Student: A tyrosine stands out at this site, on a strand near the start of the target, a fluoroacetyl-CoA-specific thioesterase-like domain-containing protein from Thalassolituus.

The target sequence is: MHIGQSYVFNYRVTESDTCALTATDQVKVLSTPQIVALMEHSARELLQPALVDGEALIVQTSILSVISPVSLGAELIIEASFQGVLHGLYETDISISDLAGVVARAQLVLSPGNTKDYYQAALKRQRGISAV

The starting 74-residue minibinder is: MLRFLVTNPAGRVFQIEIEIADGLITVAARPAGAPPRDSPRQRYRYEPSASPEEIEAIARDLLEDIYVTLRRRN

Predicted starting complex, target first:
């Protein structure tokens, strides 16, 4: 995988992607949780070819900037760019844009690992808590 | 632009499009028979000084990355 290699897809904002800004449903914008979901999806699709069978990616660090609100029905371009490997972690820069410019931007740092090992680490942590 | 079909292990057919223009390599894949829409794509911006051999090698790498992705689709 080459530094600067990117995965790009288009996405149209649907009602399930939105939340109301107020107690009414008159103003619906793309929700921050869905922005994160789209960005994580893009990073996983970008990096998937670099993984061996049984590996998955766990997001360790996410630095998100939401720059502009996005309305229902907006047509977006989502781009995840590979920035390299530092200490065994995959670094990615992700942008979401429309024809007017960037509406959200993130840096995601992802750890490759076996999903069973990740689950066992969570169980080990829980056992330690229960023993206190 | 180069355009061709591939079949994944599940029997799904995809159209591959490779474009090298304006300093950009793009490899896109979409299900065959799907309406023309913006397809998911792997991209790489190459240096103006890159040789044709370097550009071709990177395009092959992007194509292989697309193949790995397509092998996992239902």
């Amino acid at each position: 995988m080459h530094i600067g290699q990117s995965y790009v897809f288009n996405y149209r904002v649907t009602e399930s992607d939105t939340c109301a800004l107020t107690a009414t449903d008159q103003v619906k914008v793309l929700s921050t949780p869905q922005i994160v979901a789209l960005m994580e999806h893009s990073a996983r699709e970008l990096l998937q070819p670099a993984l061996v069978d049984g590996e998955a990616l766990i997001v360790q660090t996410s630095i998100l900037s939401v720059i502009s609100p996005v309305s229902l029905g907006a047509e977006l371009i989502i781009e995840a760019s590979f920035q390299g490997v530092l200490h065994g972690l995959y670094e990615t820069d992700i942008s979401i844009s429309d024809l007017a410019g960037v509406v959200a931007r993130a840096q995601l740092v992802l750890s490759p690992g076996n999903t069973k090992d990740y689950y066992q680490a969570a169980l080990k942590r829980q056992r330690g808590i229960s023993a206190v | 632009m180069l355009r061709f079909l591939v079949t994944n292990p599940a029997g799904r057919v995809f159209q591959i499009e490779i474009e090298i223009a304006d300093g950009l390599i793009t490899v896109a894949a979409r299900p065959a028979g799907a309406p023309p829409r913006d397809s998911p794509r792997q991209r790489y911006r190459y240096e103006p000084s890159a040789s044709p051999e370097e550009i071709e090698a990177i395009a092959r790498d992007l194509l292989e990355d697309i193949y790995v992705t397509l092998r996992r689709r239902n």

How do they meet?

Tutor: Every structure and outcome here is computed, and none is measured. That tyrosine is the target's Tyr7. The binder's fourth strand pairs with the backbone on either side of it, at Ser6 and Val8. The binder's helix lies across the target's His2 and Gln5 and a helical patch from Glu45 to Pro49. Each round tests swaps in the binder against the template, the best design so far.

Student: Take valine in place of Gln42, which hydrogen-bonds to the target's Gln5, and methionine in place of Arg72, which rests on the target's Gln48. Is predicted binding worse?

Tutor: No, it is equivalent, so the template stays. Val42 leans on Gln5 and Met72 only grazes Gln48. Neither original side chain seems essential here, though opposing effects could cancel.

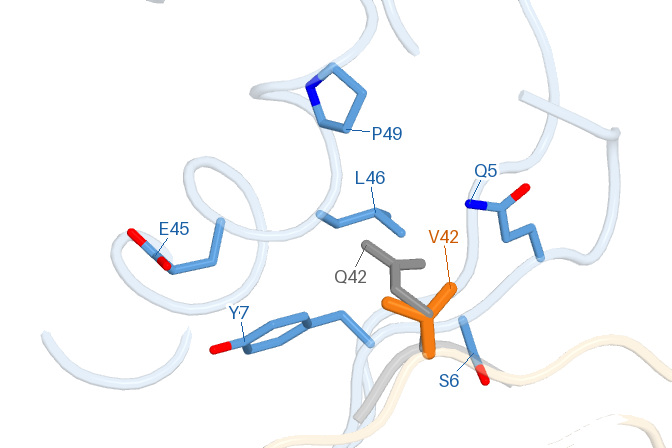
Valine in place of Gln42 near the target's Gln5 and Tyr7, with the old side chain gray, the new one orange and target residues blue. Dashes in these pictures mark polar contacts in a single prediction; the text follows the consensus of the predictions, so the two can differ.

Student: Would tyrosine in place of Arg73, which forms a salt bridge with the target's Glu45, likely compromise the hold?

Tutor: Yes, it is predicted to, and Arg73 stays. Tyr73 finds no lasting partner, probably because a neutral ring cannot replace the charge pairing.

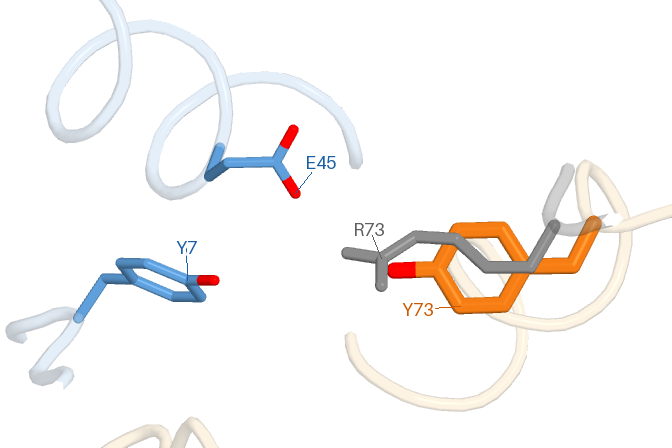
Tyrosine in place of Arg73, with the target's Tyr7 and Glu45.

Student: What affinity change is expected from aspartate in place of Pro35, a loop residue with no regular target contact?

Tutor: None to speak of, so the template stands. Asp35 also stays clear of the target, which likely explains it.

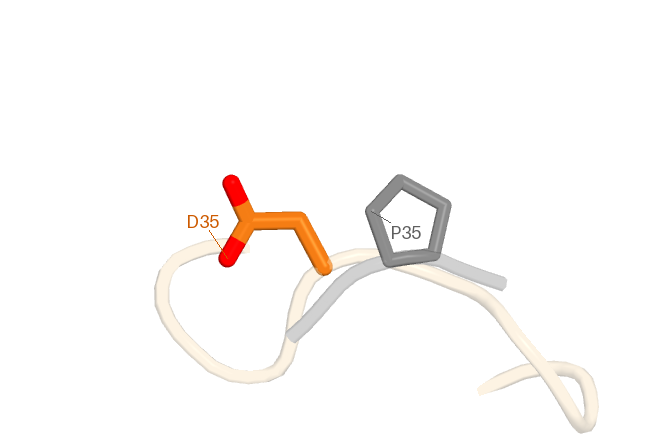
Aspartate in place of Pro35, with no target residue close enough to draw.

Student: With methionine in place of Gln42, the partner of the target's Gln5, is predicted binding worse?

Tutor: No, it is better, and this becomes the template. Met42 settles against the target's Tyr7 and Leu46, while the binder's Val68 picks up the target's Gln48. Covering that hydrophobic patch with a flexible, nonpolar chain seems worth more than the hydrogen bond.

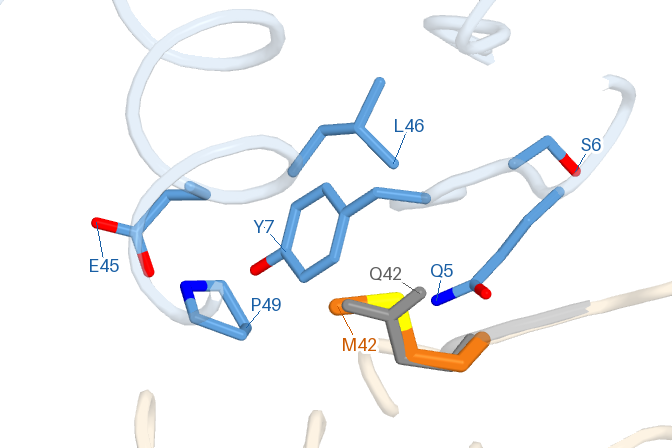
Methionine in place of Gln42, with the target's Gln5, Tyr7 and Leu46.

Student: Would glutamate in place of Asp61, which hydrogen-bonds to the target's His2, loosen the hold?

Tutor: Unlikely; the predicted hold stays about the same, and Asp61 remains. Glu61 keeps the bond and also lies against His2, so either acid appears to serve. Elsewhere, the binder's Arg37 comes near the target's like-charged Arg12.

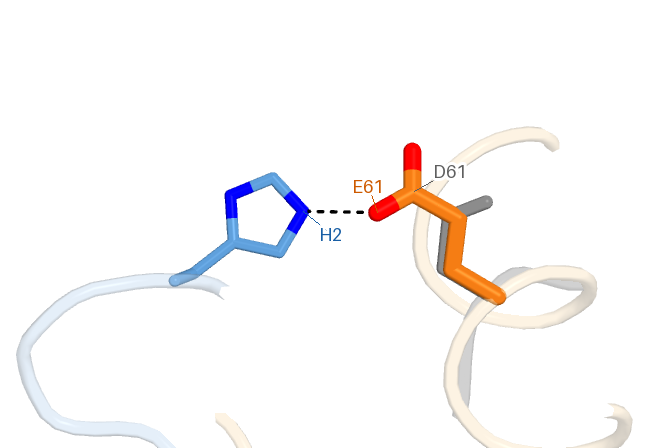
Glutamate in place of Asp61, beside the target's His2.

Student: The binder's Leu62 rests on the target's Gln5, and its Asp65 hydrogen-bonds to Gln5 and touches the target's Pro49. What is expected from alanine in place of Leu62 with glutamate in place of Asp65?

Tutor: A large decrease in predicted affinity, so both are dropped. No reliable binding arrangement emerges. Shrinking one neighbour of Gln5 while lengthening another may spoil the fit, but the blame cannot be divided.

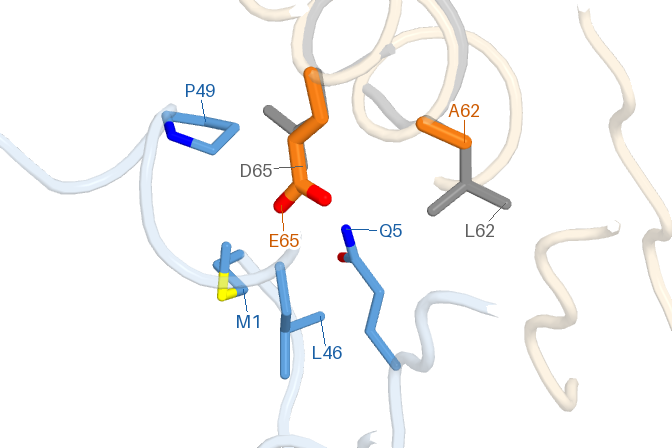
Alanine in place of Leu62 and glutamate in place of Asp65, overlaid on the earlier pose near the target's Gln5 and Pro49.

Student: Is the variant with only arginine in place of Asp65, beside the target's Gln5 and Pro49, predicted to bind worse?

Tutor: Yes, far worse, and Asp65 stays. Again the complex cannot be placed with confidence. A long, positive side chain probably suits this spot poorly in both size and hydrogen bonding.

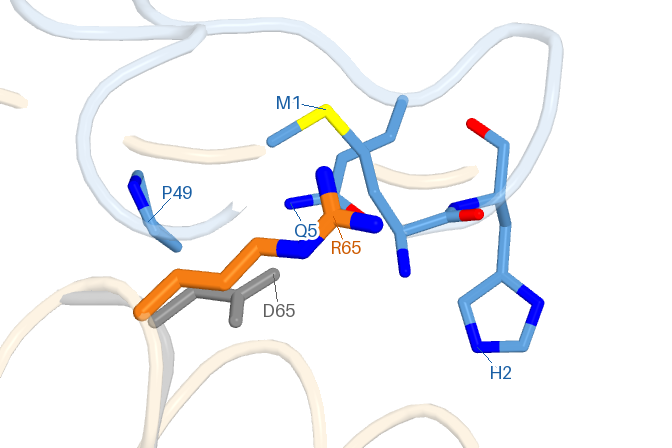
Arginine in place of Asp65, overlaid on the earlier pose near the target's Met1, Gln5 and Pro49.

Student: Would alanine in place of Arg37, which has a backbone hydrogen bond to the target's Asn10, weaken the hold?

Tutor: Unlikely; the modelled hold is much the same, as the template remains. Ala37 keeps that bond, which apparently needs no help from the arginine side chain.

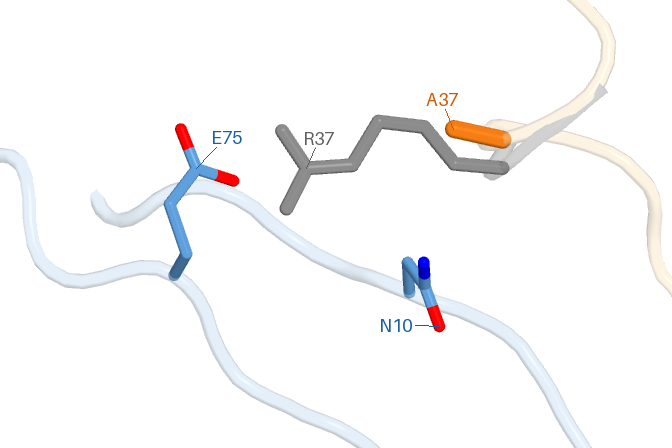
Alanine in place of Arg37, with the target's Asn10 and Glu75.

Student: What about methionine in place of Asp65 with serine in place of Arg72? The aspartate meets the target's Gln5 and Pro49, and the arginine now pairs with the target's Glu45 besides touching Gln48.

Tutor: Expected affinity falls steeply, and neither is kept. Met65 touches the target's Met1, Gln5 and Pro49 but makes no hydrogen bond. Ser72 loses touch with the target, and the binder's Val68 leaves Gln48. Losing polar partners is a plausible cause, though either swap could be responsible.

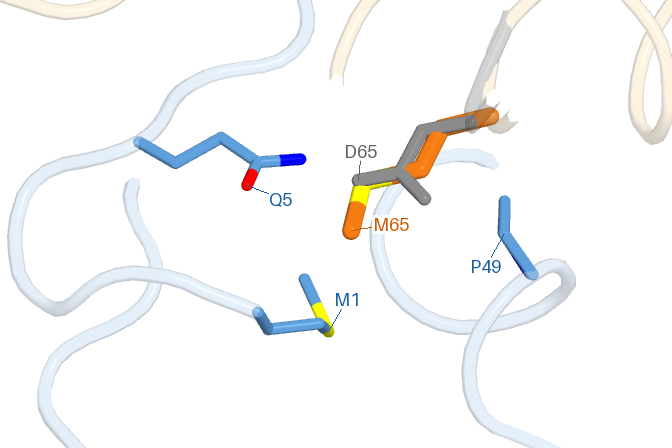
Methionine in place of Asp65, with the target's Met1, Gln5 and Pro49.

Student: Take leucine in place of Tyr67, which has no lasting target contact, and asparagine in place of Thr69, which just brushes the target's Glu45. Is predicted binding worse?

Tutor: No, it is better, and both enter the template. Asn69 hydrogen-bonds to the backbone of Glu45 and touches the target's Pro49, while Leu67 stays off the interface. The binder's Tyr44 gains the target's Gly4, and its Val68 loses Gln48. The amide's longer reach is the likelier explanation, but the swaps come together.

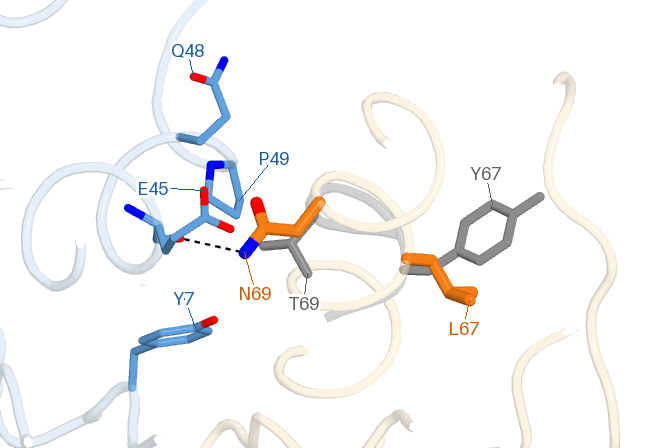
Leucine in place of Tyr67 and asparagine in place of Thr69, with the target's Glu45, Gln48 and Pro49.

Student: Would lysine in place of Leu62, which lies against the target's Gln5, compromise the hold?

Tutor: Yes, severely in the prediction, so Leu62 stays. No trustworthy pose appears. Leucine may both support Gln5 and steady the binder's helix, jobs for which a charged chain is ill suited.

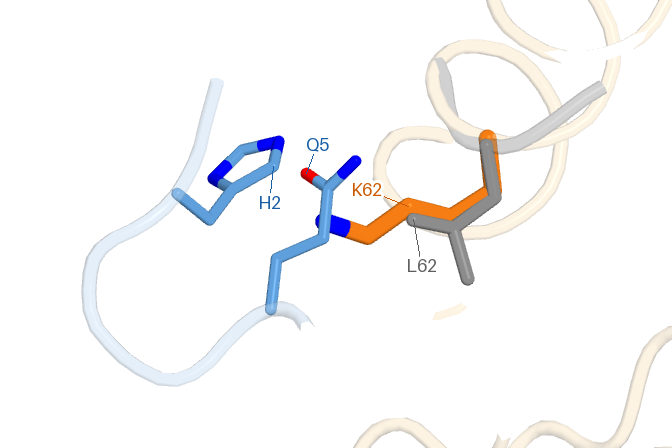
Lysine in place of Leu62, overlaid on the earlier pose near the target's His2 and Gln5.

Student: What affinity change is expected from tyrosine in place of Asp65, which bonds to the target's Gln5 and touches Pro49?

Tutor: A large decrease, so the template holds. Tyr65 touches the target's Met1 and Pro49 and bonds to the backbone of Leu46, but gives up Gln5. Neighbouring contacts shift: the binder's Met42 trades Leu46 for Gln5, and its Asn69 loses the target's Glu45. The ring seems to make new contacts by disrupting more useful ones.

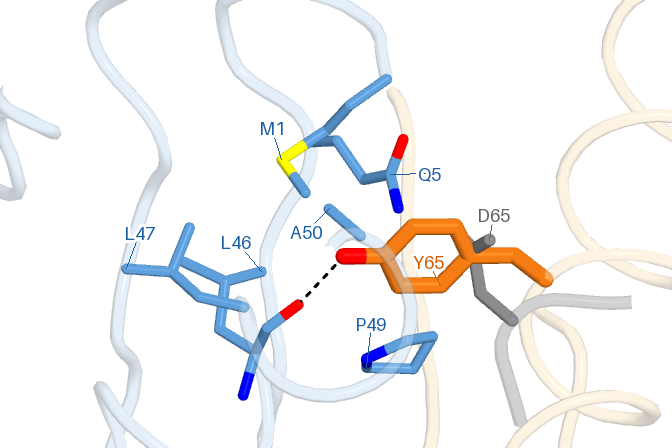
Tyrosine in place of Asp65, with the target's Met1, Gln5, Leu46 and Pro49.

Student: Consider glutamine in place of Met42, which covers the target's Tyr7 and Leu46, and threonine in place of Asn69, which meets the target's Glu45 backbone and Pro49. Is predicted binding worse?

Tutor: Yes, much worse, so both reversions are dropped. Gln42 returns to the target's Gln5, and Thr69 hardly reaches Glu45. The binder's Leu67 is still present, so it seems unable to sustain the gains alone.

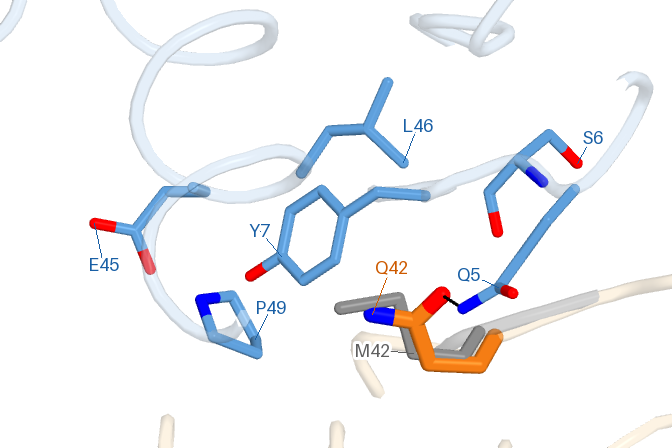
Glutamine in place of Met42, with the target's Gln5, Tyr7 and Leu46.

Student: The binder's Arg41 pairs backbones with the target's Val8, rests against it and hydrogen-bonds to Asn10. Would tyrosine in place of Arg41 loosen the hold?

Tutor: Yes, it is predicted to, and Arg41 stays. Tyr41 keeps its Val8 contacts but not the Asn10 bond, and the binder's Arg43 comes off Val8. Perhaps the bulky ring disturbs its neighbour.

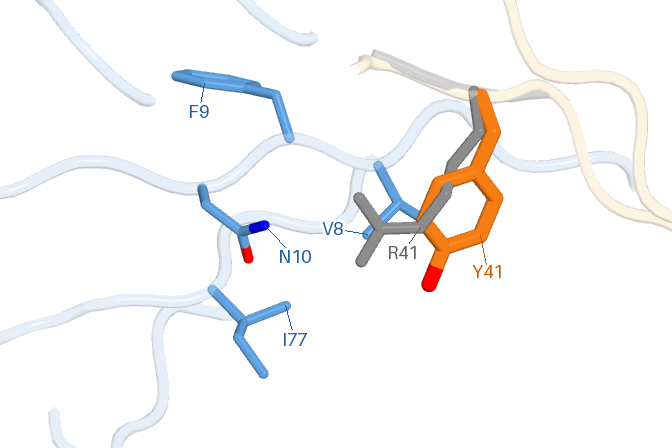
Tyrosine in place of Arg41, with the target's Val8 and Asn10.

Student: What is the expected affinity change for valine in place of Met42, which lies on the target's Tyr7 and Leu46?

Tutor: A decrease, so Met42 remains. Val42 touches only the target's Gln5, and the binder's Tyr44 loses the target's Gly4. Valine is nonpolar but apparently too short for the patch, which fits its earlier showing no advantage over glutamine in a paired swap.

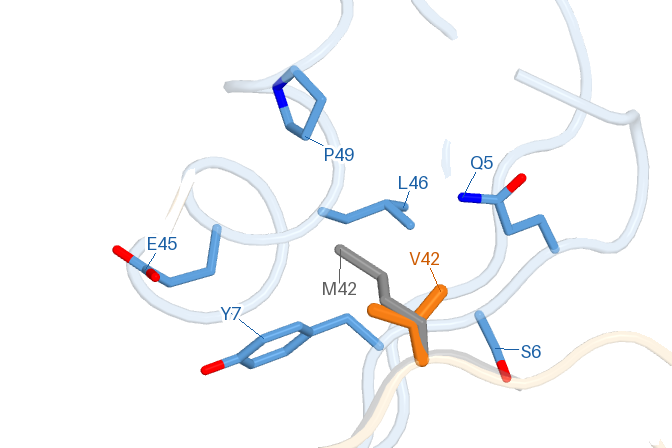
Valine in place of Met42, with the target's Gln5, Tyr7 and Leu46.

Student: With isoleucine in place of Pro40, which sits against the target's Tyr7, is predicted binding worse?

Tutor: No, it is better, and Ile40 joins the template. It touches the same tyrosine, and the binder's Tyr44 loses the target's Gly4, so contacts alone don't explain the gain. Isoleucine generally suits a strand better than proline, and may fit the ring more snugly.

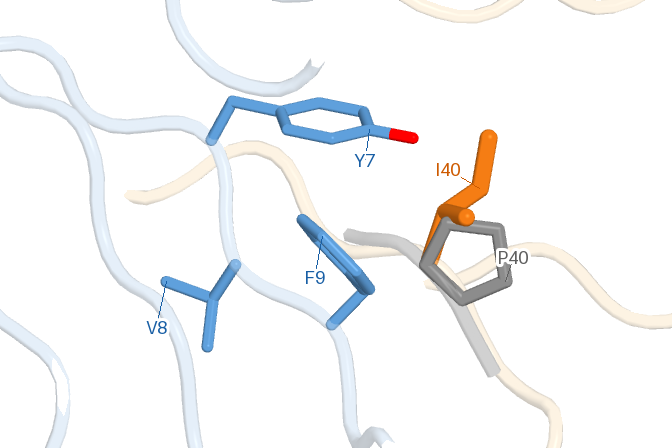
Isoleucine in place of Pro40, with the target's Tyr7, Val8 and Phe9.

Student: Would glutamate in place of Arg41, which engages the target's Val8 and Asn10, compromise the hold?

Tutor: Unlikely; the predicted hold is about level, and the template is unchanged. Glu41 keeps only the backbone pairing with Val8, and the binder's Arg43 loses its salt bridge to the target's Glu79. Those side-chain contacts look dispensable, so the missing Asn10 bond hardly explains tyrosine's setback.

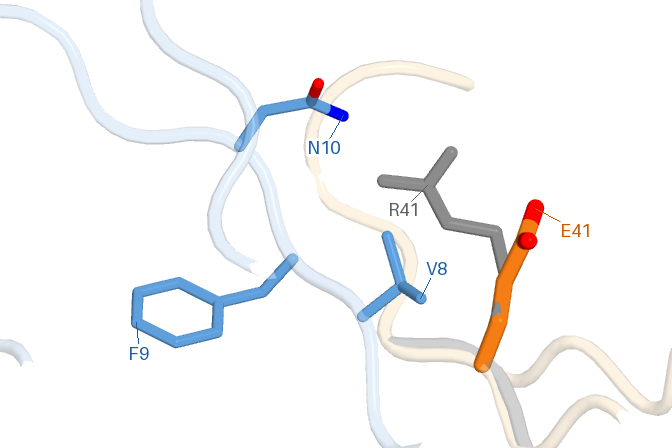
Glutamate in place of Arg41, with the target's Val8 and Asn10.

Student: What is expected from tyrosine in place of Met42, now touching just the target's Tyr7, with asparagine in place of Arg73, the partner of the target's Glu45?

Tutor: A decrease in predicted affinity, and neither is kept. Tyr42 touches the target's Tyr7 and Pro49 and bonds to the Glu45 backbone, which the binder's Asn69 releases. Asn73 contacts nothing steadily, and the binder's Arg37 trades the target's Asn10 for Glu75. Losing Arg73 was costly before, so Tyr42 may not be at fault.

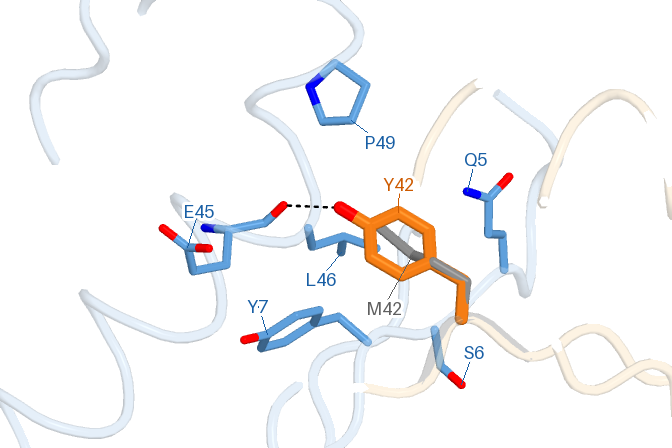
Tyrosine in place of Met42, with the target's Tyr7, Glu45 and Pro49.

Student: Take leucine in place of Arg41, beside the target's Val8 and Asn10, and phenylalanine in place of Asn69, which bonds to the target's Glu45 backbone. Is predicted binding worse?

Tutor: Yes, far worse, so the template stays. Leu41 keeps the Val8 contacts but not Asn10, and Phe69 lies against Glu45 without a hydrogen bond. Since glutamate is tolerated at binder position 41, suspicion falls on Phe69, though it is not tested alone.

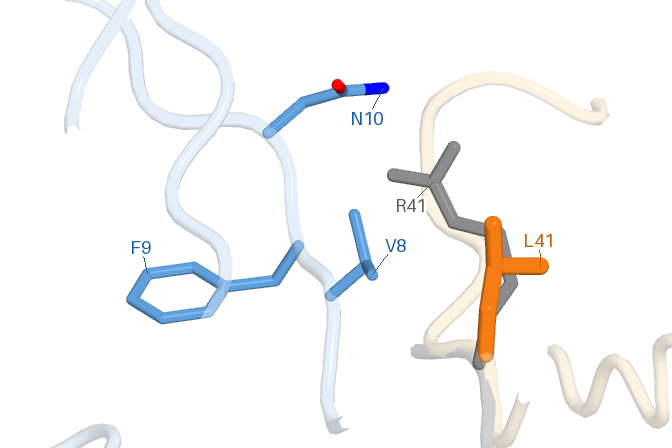
Leucine in place of Arg41, with the target's Val8, Phe9 and Asn10.

Student: Which design comes out best overall?

Tutor: The one carrying Ile40, Met42, Leu67 and Asn69. It is predicted to bind far better than the start, with a confidently modelled interface.

Its sequence is: MLRFLVTNPAGRVFQIEIEIADGLITVAARPAGAPPRDSIRMRYRYEPSASPEEIEAIARDLLEDILVNLRRRN

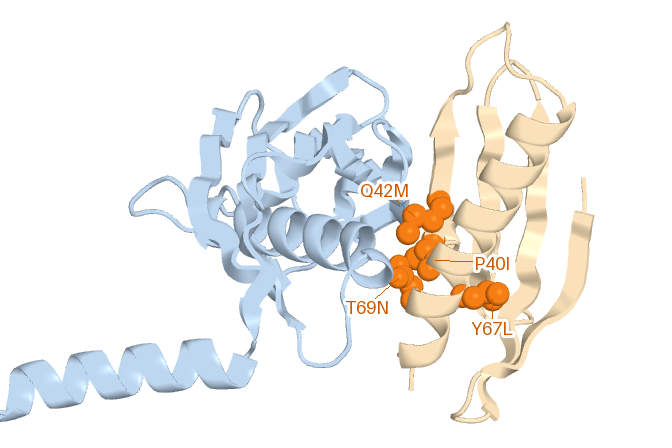
The final complex, with the target pale blue, the binder pale orange and side chains that differ from the start as orange spheres.

Student: So what does this target want from a binder?

Tutor: The predictions favor a strand whose backbone pairs, through positions 41 and 43, with the target's Val8 and Ser6. Nonpolar side chains should cover the target's Tyr7: isoleucine at binder position 40 and methionine, with its long reach, at 42.

On the binder's helix, they favor Leu62 and the short, acidic Asp65 around the target's Gln5, and either acid at 61 for His2. The target's Glu45 appears best served by the binder's Asn69 at its backbone and Arg73 at its charge. The binder's loop positions 35 and 37 look tolerant.

They disfavor lysine at binder position 62, longer or bulkier residues at 65, valine or glutamine at 42, tyrosine at 41, an uncharged residue at 73 and, less certainly, phenylalanine at 69.